# Side-chain replacements in an antibody Fv against Retrotransposon Gag-like protein 8C

A helical tryptophan, with a proline about one turn away on either side, distinguishes the site considered here on human Retrotransposon Gag-like protein 8C. Acidic loops and several basic side chains share this surface.

Target sequence: MDGRVQLIKALLALPIRPATRRWRNPIPFPETFDGDTDRLPEFIVQTGSYMFVDENTFSSDALKVTFLITRLTGPALQWVIPYIKKESPLLNDYRGFLAEMKRVFGWEEDEDF

Starting Fv: VH: QVQLQESGPGLVKPSETLSLTCTVSGFSVRRAPHHWVRQAPGKGLEWLGVIYPNGDSEYNTPFTSRLTISVDTSKNQFSLKLSSVTAADTAVYYCARDYSLALEHWGQGTLVTVSS VL: EIVLTQSPDFQSVTPKEKVTITCRASQSVLKSLHWYQQKPDQSPKLLIKHATTLHSGIPSRFSGSGSGTDFTLTINSLEAEDAATYYCQQSYDTEYTFGQGTKLEIK

Structure prediction before any mutation:
């Protein structure tokens, strides 16, 4: 219950609607990820960059993970649903959620950037 | 093109350890999960386990005490060891590469017979 | 453990007919279900991924449908080379499982 309520609250808090102030994120809005293993590095860089420049919006791990989930489609969205249903602690752990994506969809952990 | 090829002894004595290697070419073994699947003669497919890019493994529950899957990144290979084999372990053993949660590439399979 | 039950176990079919094979999961696997073809003395080959997506290089006469617990593989206008055993497999759980298989033979 609490994990699903936190996800819903985080979705409602995301800046999906235009703000009245004119600042705009200079990073292009990230493309979606459908589980294509070859595209995971680009996805992580795009979403990470987008969130990095806007710390006020992405002020918690729950908000960051929720943002990642909004970018998932197809097989990747299907993959994450059990984590949401089980209220996984990963929903509040950005680094842990990324590590799980890398584990499942494949990324060499020792290629640090 | 991604290719997988199983290798190892075709005959193993009961109670000994079955040891197989899958050589991966055209793709790094470190960039996707890799699986072992077997098929007893005239029977269906049985999933054995997986090794993930980070070196973690998961095994089909009945095999957790006998099965080890490991990776050798320098040779771009991953391996299976199944201890204490019996005639019930006679099967064709396949290695396979996971892509987006489906088994997209398979080796040709190797028959392992457990016999005195 | 998620059990996948295929129907039928065996089917003798005439070329150019429509063939339907079903797979029922013991619990919902959403769309995390895949279909494989295995011809005699060959390794399995991926046909359909994620319930409905045709894998690259697979003829369009193959299609998949379903979600949750009930899934169907359809061969529209069967060809002789389609004589094979067909398996469903789920990846919803970290422990993958296969159905028992459905063997198609040509009359």
């Amino acid at each position: 219950m609490d994990g699903r309520v936190q996800l819903i609250k985080a979705l409602l808090a995301l800046p999906i609607r235009p703000a009245t102030r004119r600042w705009r994120n200079p990073i292009p809005f990230p493309e979606t990820f459908d589980g294509d293993t070859d595209r995971l590095p680009e996805f992580i860089v795009q979403t990470g960059s987008y969130m990095f420049v806007d710390e006020n919006t992405f002020s918690s791990d729950a908000l960051k993970v929720t943002f990642l989930i909004t970018r998932l489609t197809g097989p990747a969205l299907q993959w994450v649903i059990p984590y949401i249903k089980k209220e996984s602690p990963l929903l509040n752990d950005y680094r842990g959620f990324l590590a799980e994506m890398k584990r499942v969809f494949g990324w060499e952990e020792d290629e640090d950037f | 093109q991604v290719q997988l090829q199983e290798s190892g002894p075709g005959l193993v004595k009961p109670s000994e350890t079955l040891s197989l290697t899958c050589t991966v070419s055209g793709f790094s073994v470190r960039r996707a999960p890799h699986h072992w699947v077997r098929q007893a003669p005239g029977k269906g497919l049985e999933w054995l386990g997986v090794i993930y890019p980070n070196g973690d493994s998961e095994y089909n529950t009945p095999f957790t005490s006998r099965l080890t899957i490991s990776v050798d990144t320098s040779k771009n290979q991953f391996s299976l060891k199944l201890s204490s084999v019996t005639a019930a372990d006679t099967a064709v053993y396949y290695c396979a590469r996971d892509y987006s949660l489906a088994l997209e590439h398979w080796g040709q399979g190797t028959l392992v017979t457990v016999s005195s | 453990e998620i059990v996948l039950t295929q129907s039928p176990d065996f089917q003798s079919v005439t070329p150019k007919e429509k063939v339907t094979i079903t797979c029922r999961a013991s619990q919902s696997v959403l769309k995390s279900l895949h279909w494989y073809q295995q011809k005699p003395d060959q390794s399995p080959k991926l046909l359909i991924k994620h319930a409905t997506t045709l894998h690259s290089g697979i003829p369009s006469r193959f299609s998949g449908s379903g979600s949750g617990t009930d899934f169907t593989l359809t061969i529209n206008s069967l060809e002789a080379e389609d004589a094979a055993t067909y398996y469903c497999q789920q990846s919803y759980d970290t422990e993958y499982t296969f159905g028992q298989g459905t063997k198609l033979e040509i009359k």

The prefixes H: and L: mark the binder's heavy and light chains, and unprefixed residues belong to the target. Numbering runs sequentially along each chain and follows no antibody scheme. All structures and binding effects described here are computed, not measured. Each candidate is built on and compared with the baseline, the best design up to that point.

## The heavy chain at the D34–D38 loop and nearby helices

Candidate 1 introduces H:A32Y in CDR-H1 and H:S100I in CDR-H3. Neither original residue has assignable contacts, because the starting Fv cannot be placed reliably on the target. The double mutant should bind far more avidly than the baseline. H:Y32 rests against T37, and H:I100 against G35, D36 and P75. The larger side chains plausibly supply packing surface that alanine and serine lack, although their contributions are not separated. Both are carried forward.

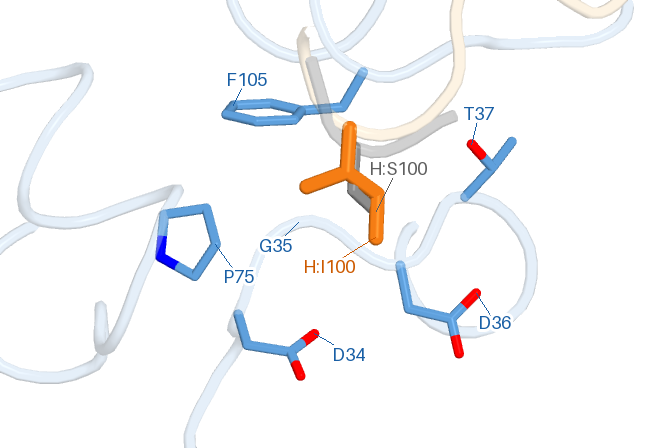
H:S100I near G35, D36 and P75, with the old side chain in gray, the new one in orange and target residues in blue. Each close-up shows one of several predicted models, with close polar atoms joined by dashes; the text counts only contacts that most of the models share.

Candidate 2 combines H:S28R, H:Y32A and H:I100V. H:S28 grazes E108, while the other two residues make the contacts just described. When these replacements are introduced, predicted binding is greatly weakened. No dependable binding mode remains, probably because two packing side chains shrink at once, though the arginine may contribute.

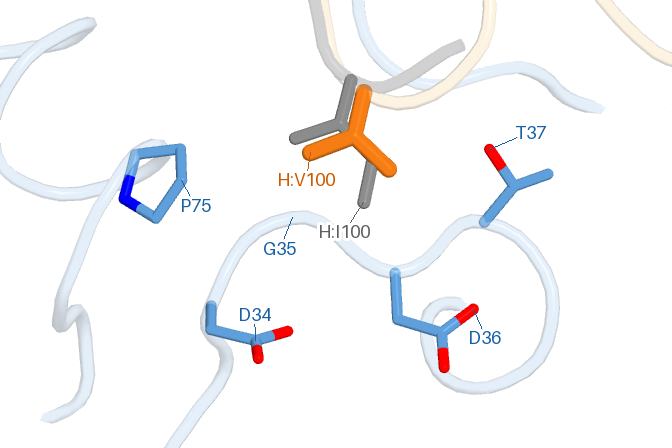
H:I100V beside target residues D34 to T37 and P75.

Candidate 3 carries H:P33V and L:H50Y. The proline lightly contacts R103, V104 and G106, and the CDR-L2 histidine lies against P75. Once both are replaced, affinity is expected to be much lower. The complex becomes too uncertain for contacts to explain why. Lost loop rigidity and crowding at P75 are both possible.

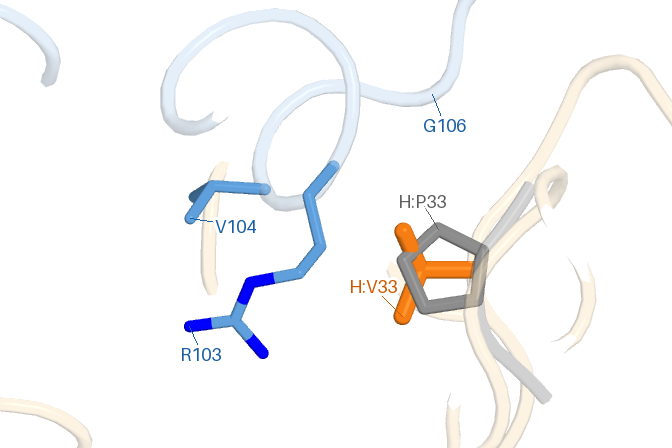
H:P33V with target residues R103, V104 and G106.

## The light chain along the I81 helix

Candidate 4 pairs L:L30Y, at a CDR-L1 leucine touching I81, with L:H55N, at a CDR-L2 position without persistent target contact. This mutant should bind slightly more avidly than the baseline. L:Y30 keeps I81 and also reaches K85, one helical turn along, whereas L:N55 still has no steady partner. The longer aromatic side chain is therefore the likelier source of the small gain. Both replacements enter the baseline.

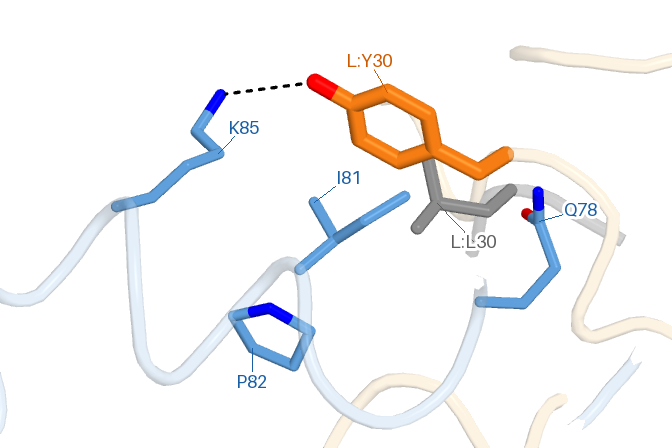
L:L30Y with target residues Q78, I81, P82 and K85.

## The charged surface around R103 and E108

Candidate 5 introduces H:R30K and H:P53V. The arginine brushes W107 and E109, and the CDR-H2 proline sits against R103 and G106. With this pair in place, modelled binding is slightly weakened. H:K30 contacts E109 and H:V53 keeps the proline's partners, but the salt bridge from H:E58 to R103 disappears. That loss may contribute, although so small a difference supports no firm explanation.

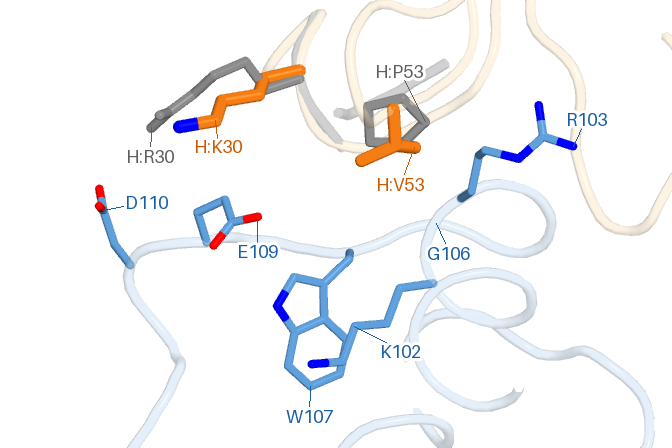
H:P53V and H:R30K near target residues R103, G106, W107 and E109.

Candidate 6 carries H:R31K and H:N54D. H:R31 touches T37 and E108, forms a salt bridge with D38 and shares a backbone hydrogen bond with W107; H:N54 lies against R103. Once both replacements are in the sequence, predicted affinity is essentially unchanged. Lysine preserves the arginine's interactions, H:D54 and H:D56 gain salt bridges to R103, and L:Y92 reaches I81. The added ion pairs may only repay the cost of shedding water. The baseline is retained.

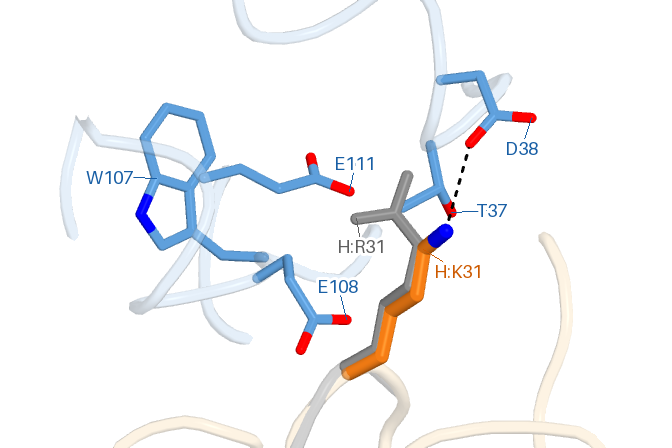
H:R31K with target residues T37, D38, W107 and E108.

## CDR-H3 and the surrounding loops

Candidate 7 combines H:I100T and L:K31L. The isoleucine covers G35, D36 and P75, while the lysine touches Q78 and hydrogen-bonds to it through its own backbone. The mutant should bind far less avidly than the baseline. L:L31 keeps both interactions with Q78, but H:T100 retains only G35, and the H:E58 salt bridge is lost. New contacts with E108 and I81 do not compensate. The smaller, polar threonine probably suits the nonpolar ring of P75 poorly.

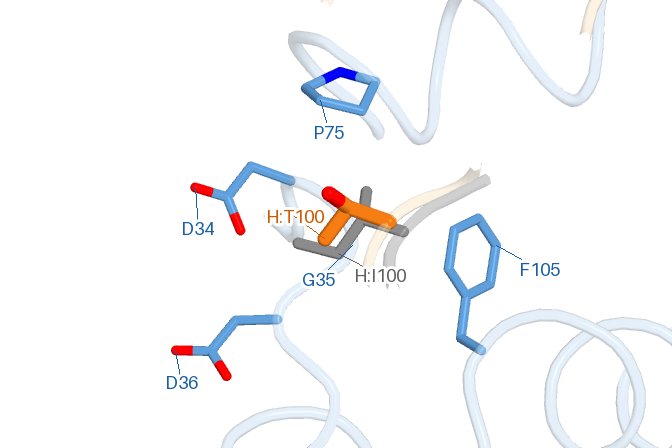
H:I100T with target residues G35, D36, P75 and F105.

Candidate 8 introduces H:Y99W and L:Y92W. The heavy-chain tyrosine hydrogen-bonds to D36, and the CDR-L3 tyrosine leans on P82. When both become tryptophan, computed binding is severely weakened, and the Fv has no well-defined position. Tryptophan lacks the phenolic hydroxyl and needs more room, so either site could be responsible.

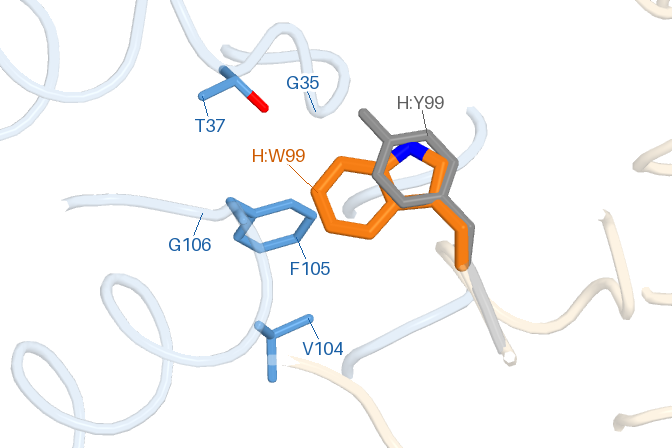
H:Y99W near target residues G35, T37, V104 and F105, with the old binder superposed on the new pose.

Candidate 9 carries H:Y99N and L:Y30V, replacing the hydrogen-bond partner of D36 and the ring that spans I81 and K85. With these in the sequence, affinity is predicted to be far lower. No reliable contacts can be assigned. Both new side chains may be too short to reach the tyrosines' partners.

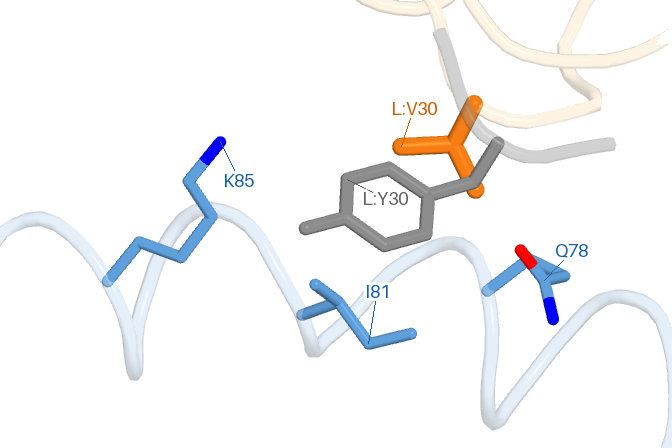
L:Y30V with target residues Q78, I81 and K85.

Candidate 10 joins H:R30K, H:P53V and L:K31L. The outgoing arginine skims W107 and E109, the proline meets R103 and G106, and the lysine engages Q78. The triple mutant should bind about as well as the baseline, which stays in place. H:K30 forms a salt bridge and H:S28 a hydrogen bond with E109, H:V53 adds a backbone hydrogen bond to R103, and L:Y92 reaches I81, perhaps offsetting the lost H:E58 salt bridge. L:L31 still holds Q78. Comparison with candidate 5 suggests that L:K31L is tolerated, as befits a backbone interaction, and points to H:I100T as the liability in candidate 7.

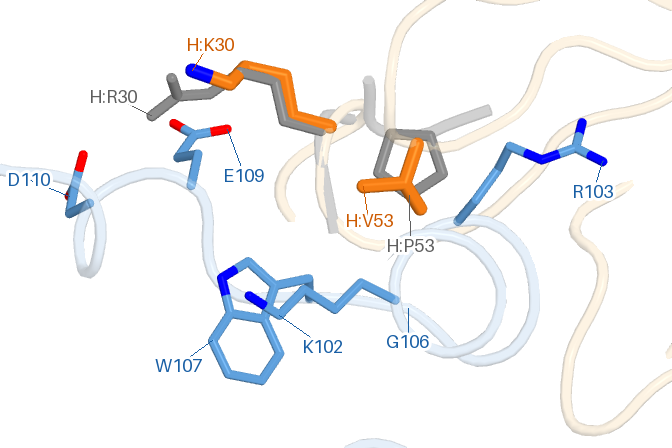
H:P53V and H:R30K beside target residues R103, G106, W107 and E109.

Candidate 11 pairs H:Y99E with L:Y92W, again at the tyrosines that meet D36 and P82. When these are introduced, predicted binding is sharply weakened and no trustworthy arrangement emerges. Glutamate could be repelled by D36, but its effect cannot be separated from that of the tryptophan.

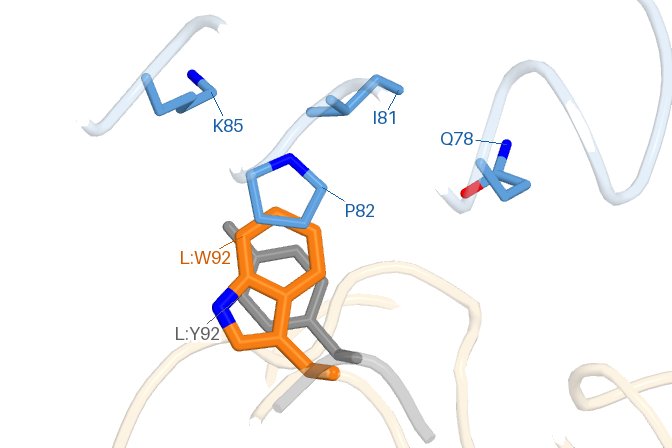
L:Y92W with target residues Q78, I81, P82 and K85.

Candidate 12 combines H:R30K, at the arginine loosely touching W107 and E109, with H:L101M, at a leucine seated against W79 and V104. Once both are present, expected affinity is much lower. H:M101 keeps the leucine's partners and adds F105, but H:K30 shifts to a salt bridge with D112, and H:P53 and H:N54 lose R103. Since candidates 5 and 10 carry H:R30K at little cost, methionine is the stronger suspect. Its longer, unbranched chain may alter how the heavy chain sits.

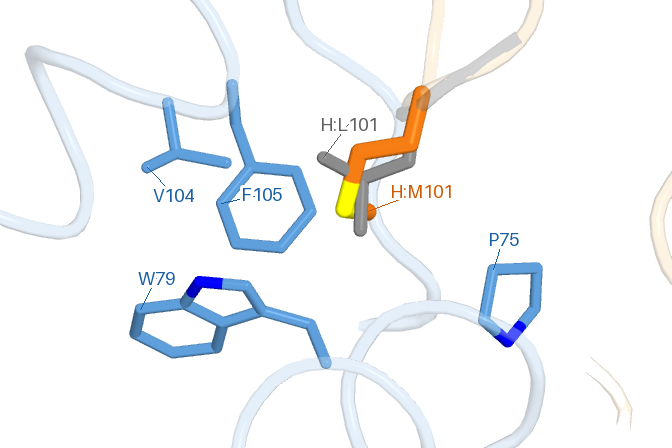
H:L101M with target residues P75, W79, V104 and F105.

Candidate 13 introduces H:S28H, at the serine grazing E108, and H:P53K, at the proline against R103 and G106. This mutant should bind much less avidly than the baseline, and its placement is unresolved. Valine is largely tolerated at H:53, so a long, positive side chain beside R103 is a likelier problem than the loss of proline itself. An effect of the histidine is not excluded.

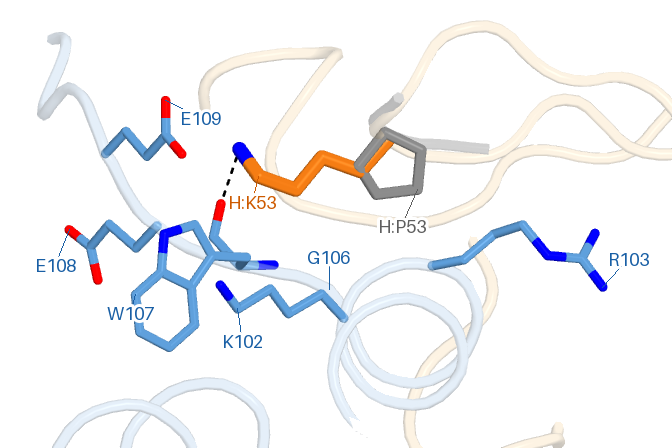
H:P53K with target residues K102, R103, G106 and W107.

Candidate 14 carries H:Y99H, H:I100P and L:Y30N. The two heavy-chain residues together engage G35, D36 and P75, and the light-chain tyrosine covers I81 and K85. When all three are replaced, modelled binding is greatly weakened, leaving no credible geometry. Proline may distort CDR-H3, and the other two replacements shorten contacting side chains, so no single cause can be assigned.

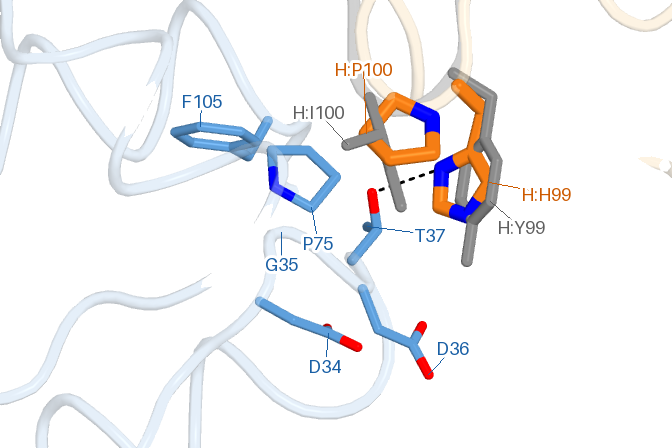
H:I100P and H:Y99H near target residues D34 to T37, P75 and F105.

## The surfaces at D38, Q78 and V104

Candidate 15 combines H:R31K, H:D98Q and L:S32N. H:R31 engages T37, D38, W107 and E108, H:D98 has no lasting target contact, and L:S32 only just reaches Q78. Once these replacements are in the sequence, predicted affinity is higher. H:Q98 hydrogen-bonds to the backbone of V104, and L:N32 settles against Q78 and bonds to its backbone. H:K31 forms salt bridges with both D38 and E108 and keeps the W107 bond, although its T37 contact and the H:E58 salt bridge are lost. Because H:R31K also appears in the neutral candidate 6, the two amides, both hydrogen-bond donors, plausibly explain the gain, but neither is tested alone. All three are carried forward.

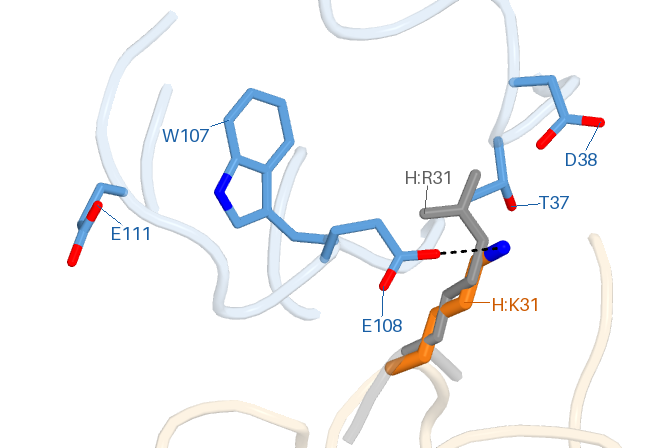
H:R31K beside target residues T37, D38, W107, E108 and E111.

## The whole interface

Candidate 15 is the best design overall, differing from the start by H:R31K, H:A32Y, H:D98Q, H:S100I, L:L30Y, L:S32N and L:H55N. It is predicted to bind far better than the starting Fv, with moderate confidence in the modelled interface.

Final Fv: VH: QVQLQESGPGLVKPSETLSLTCTVSGFSVRKYPHHWVRQAPGKGLEWLGVIYPNGDSEYNTPFTSRLTISVDTSKNQFSLKLSSVTAADTAVYYCARQYILALEHWGQGTLVTVSS VL: EIVLTQSPDFQSVTPKEKVTITCRASQSVYKNLHWYQQKPDQSPKLLIKHATTLNSGIPSRFSGSGSGTDFTLTINSLEAEDAATYYCQQSYDTEYTFGQGTKLEIK

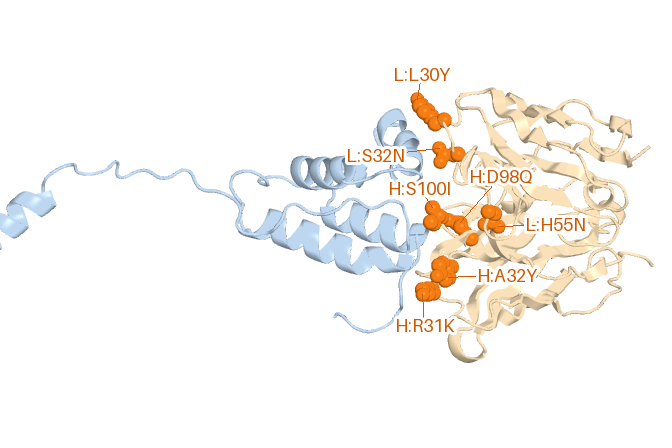
The final complex, with the target in pale blue, the binder in pale orange and side chains that differ from the start as orange spheres.

The predictions favor an interface centered on CDR-H3, with glutamine at H:98 for the V104 backbone, tyrosine at H:99 for D36, isoleucine at H:100 for G35 and P75, and leucine at H:101 for W79 and V104. Around it they favor rings: tyrosines at H:32, L:30 and L:92 against T37, I81 and P82, histidine at L:50 against P75, and proline at H:33 against V104. Polar contacts complete the site, with a positive residue at H:31 for D38 and E108, asparagine at L:32 for Q78, and aspartate at L:93 opposite K86.

The predictions disfavor smaller or polar residues at H:100, methionine at H:101, lysine at H:53 and replacement of the contacting rings listed above, although each inference rests on combined replacements. H:30 and L:31 appear more permissive, and extra salt bridges to R103 or E109 bring no evident predicted benefit.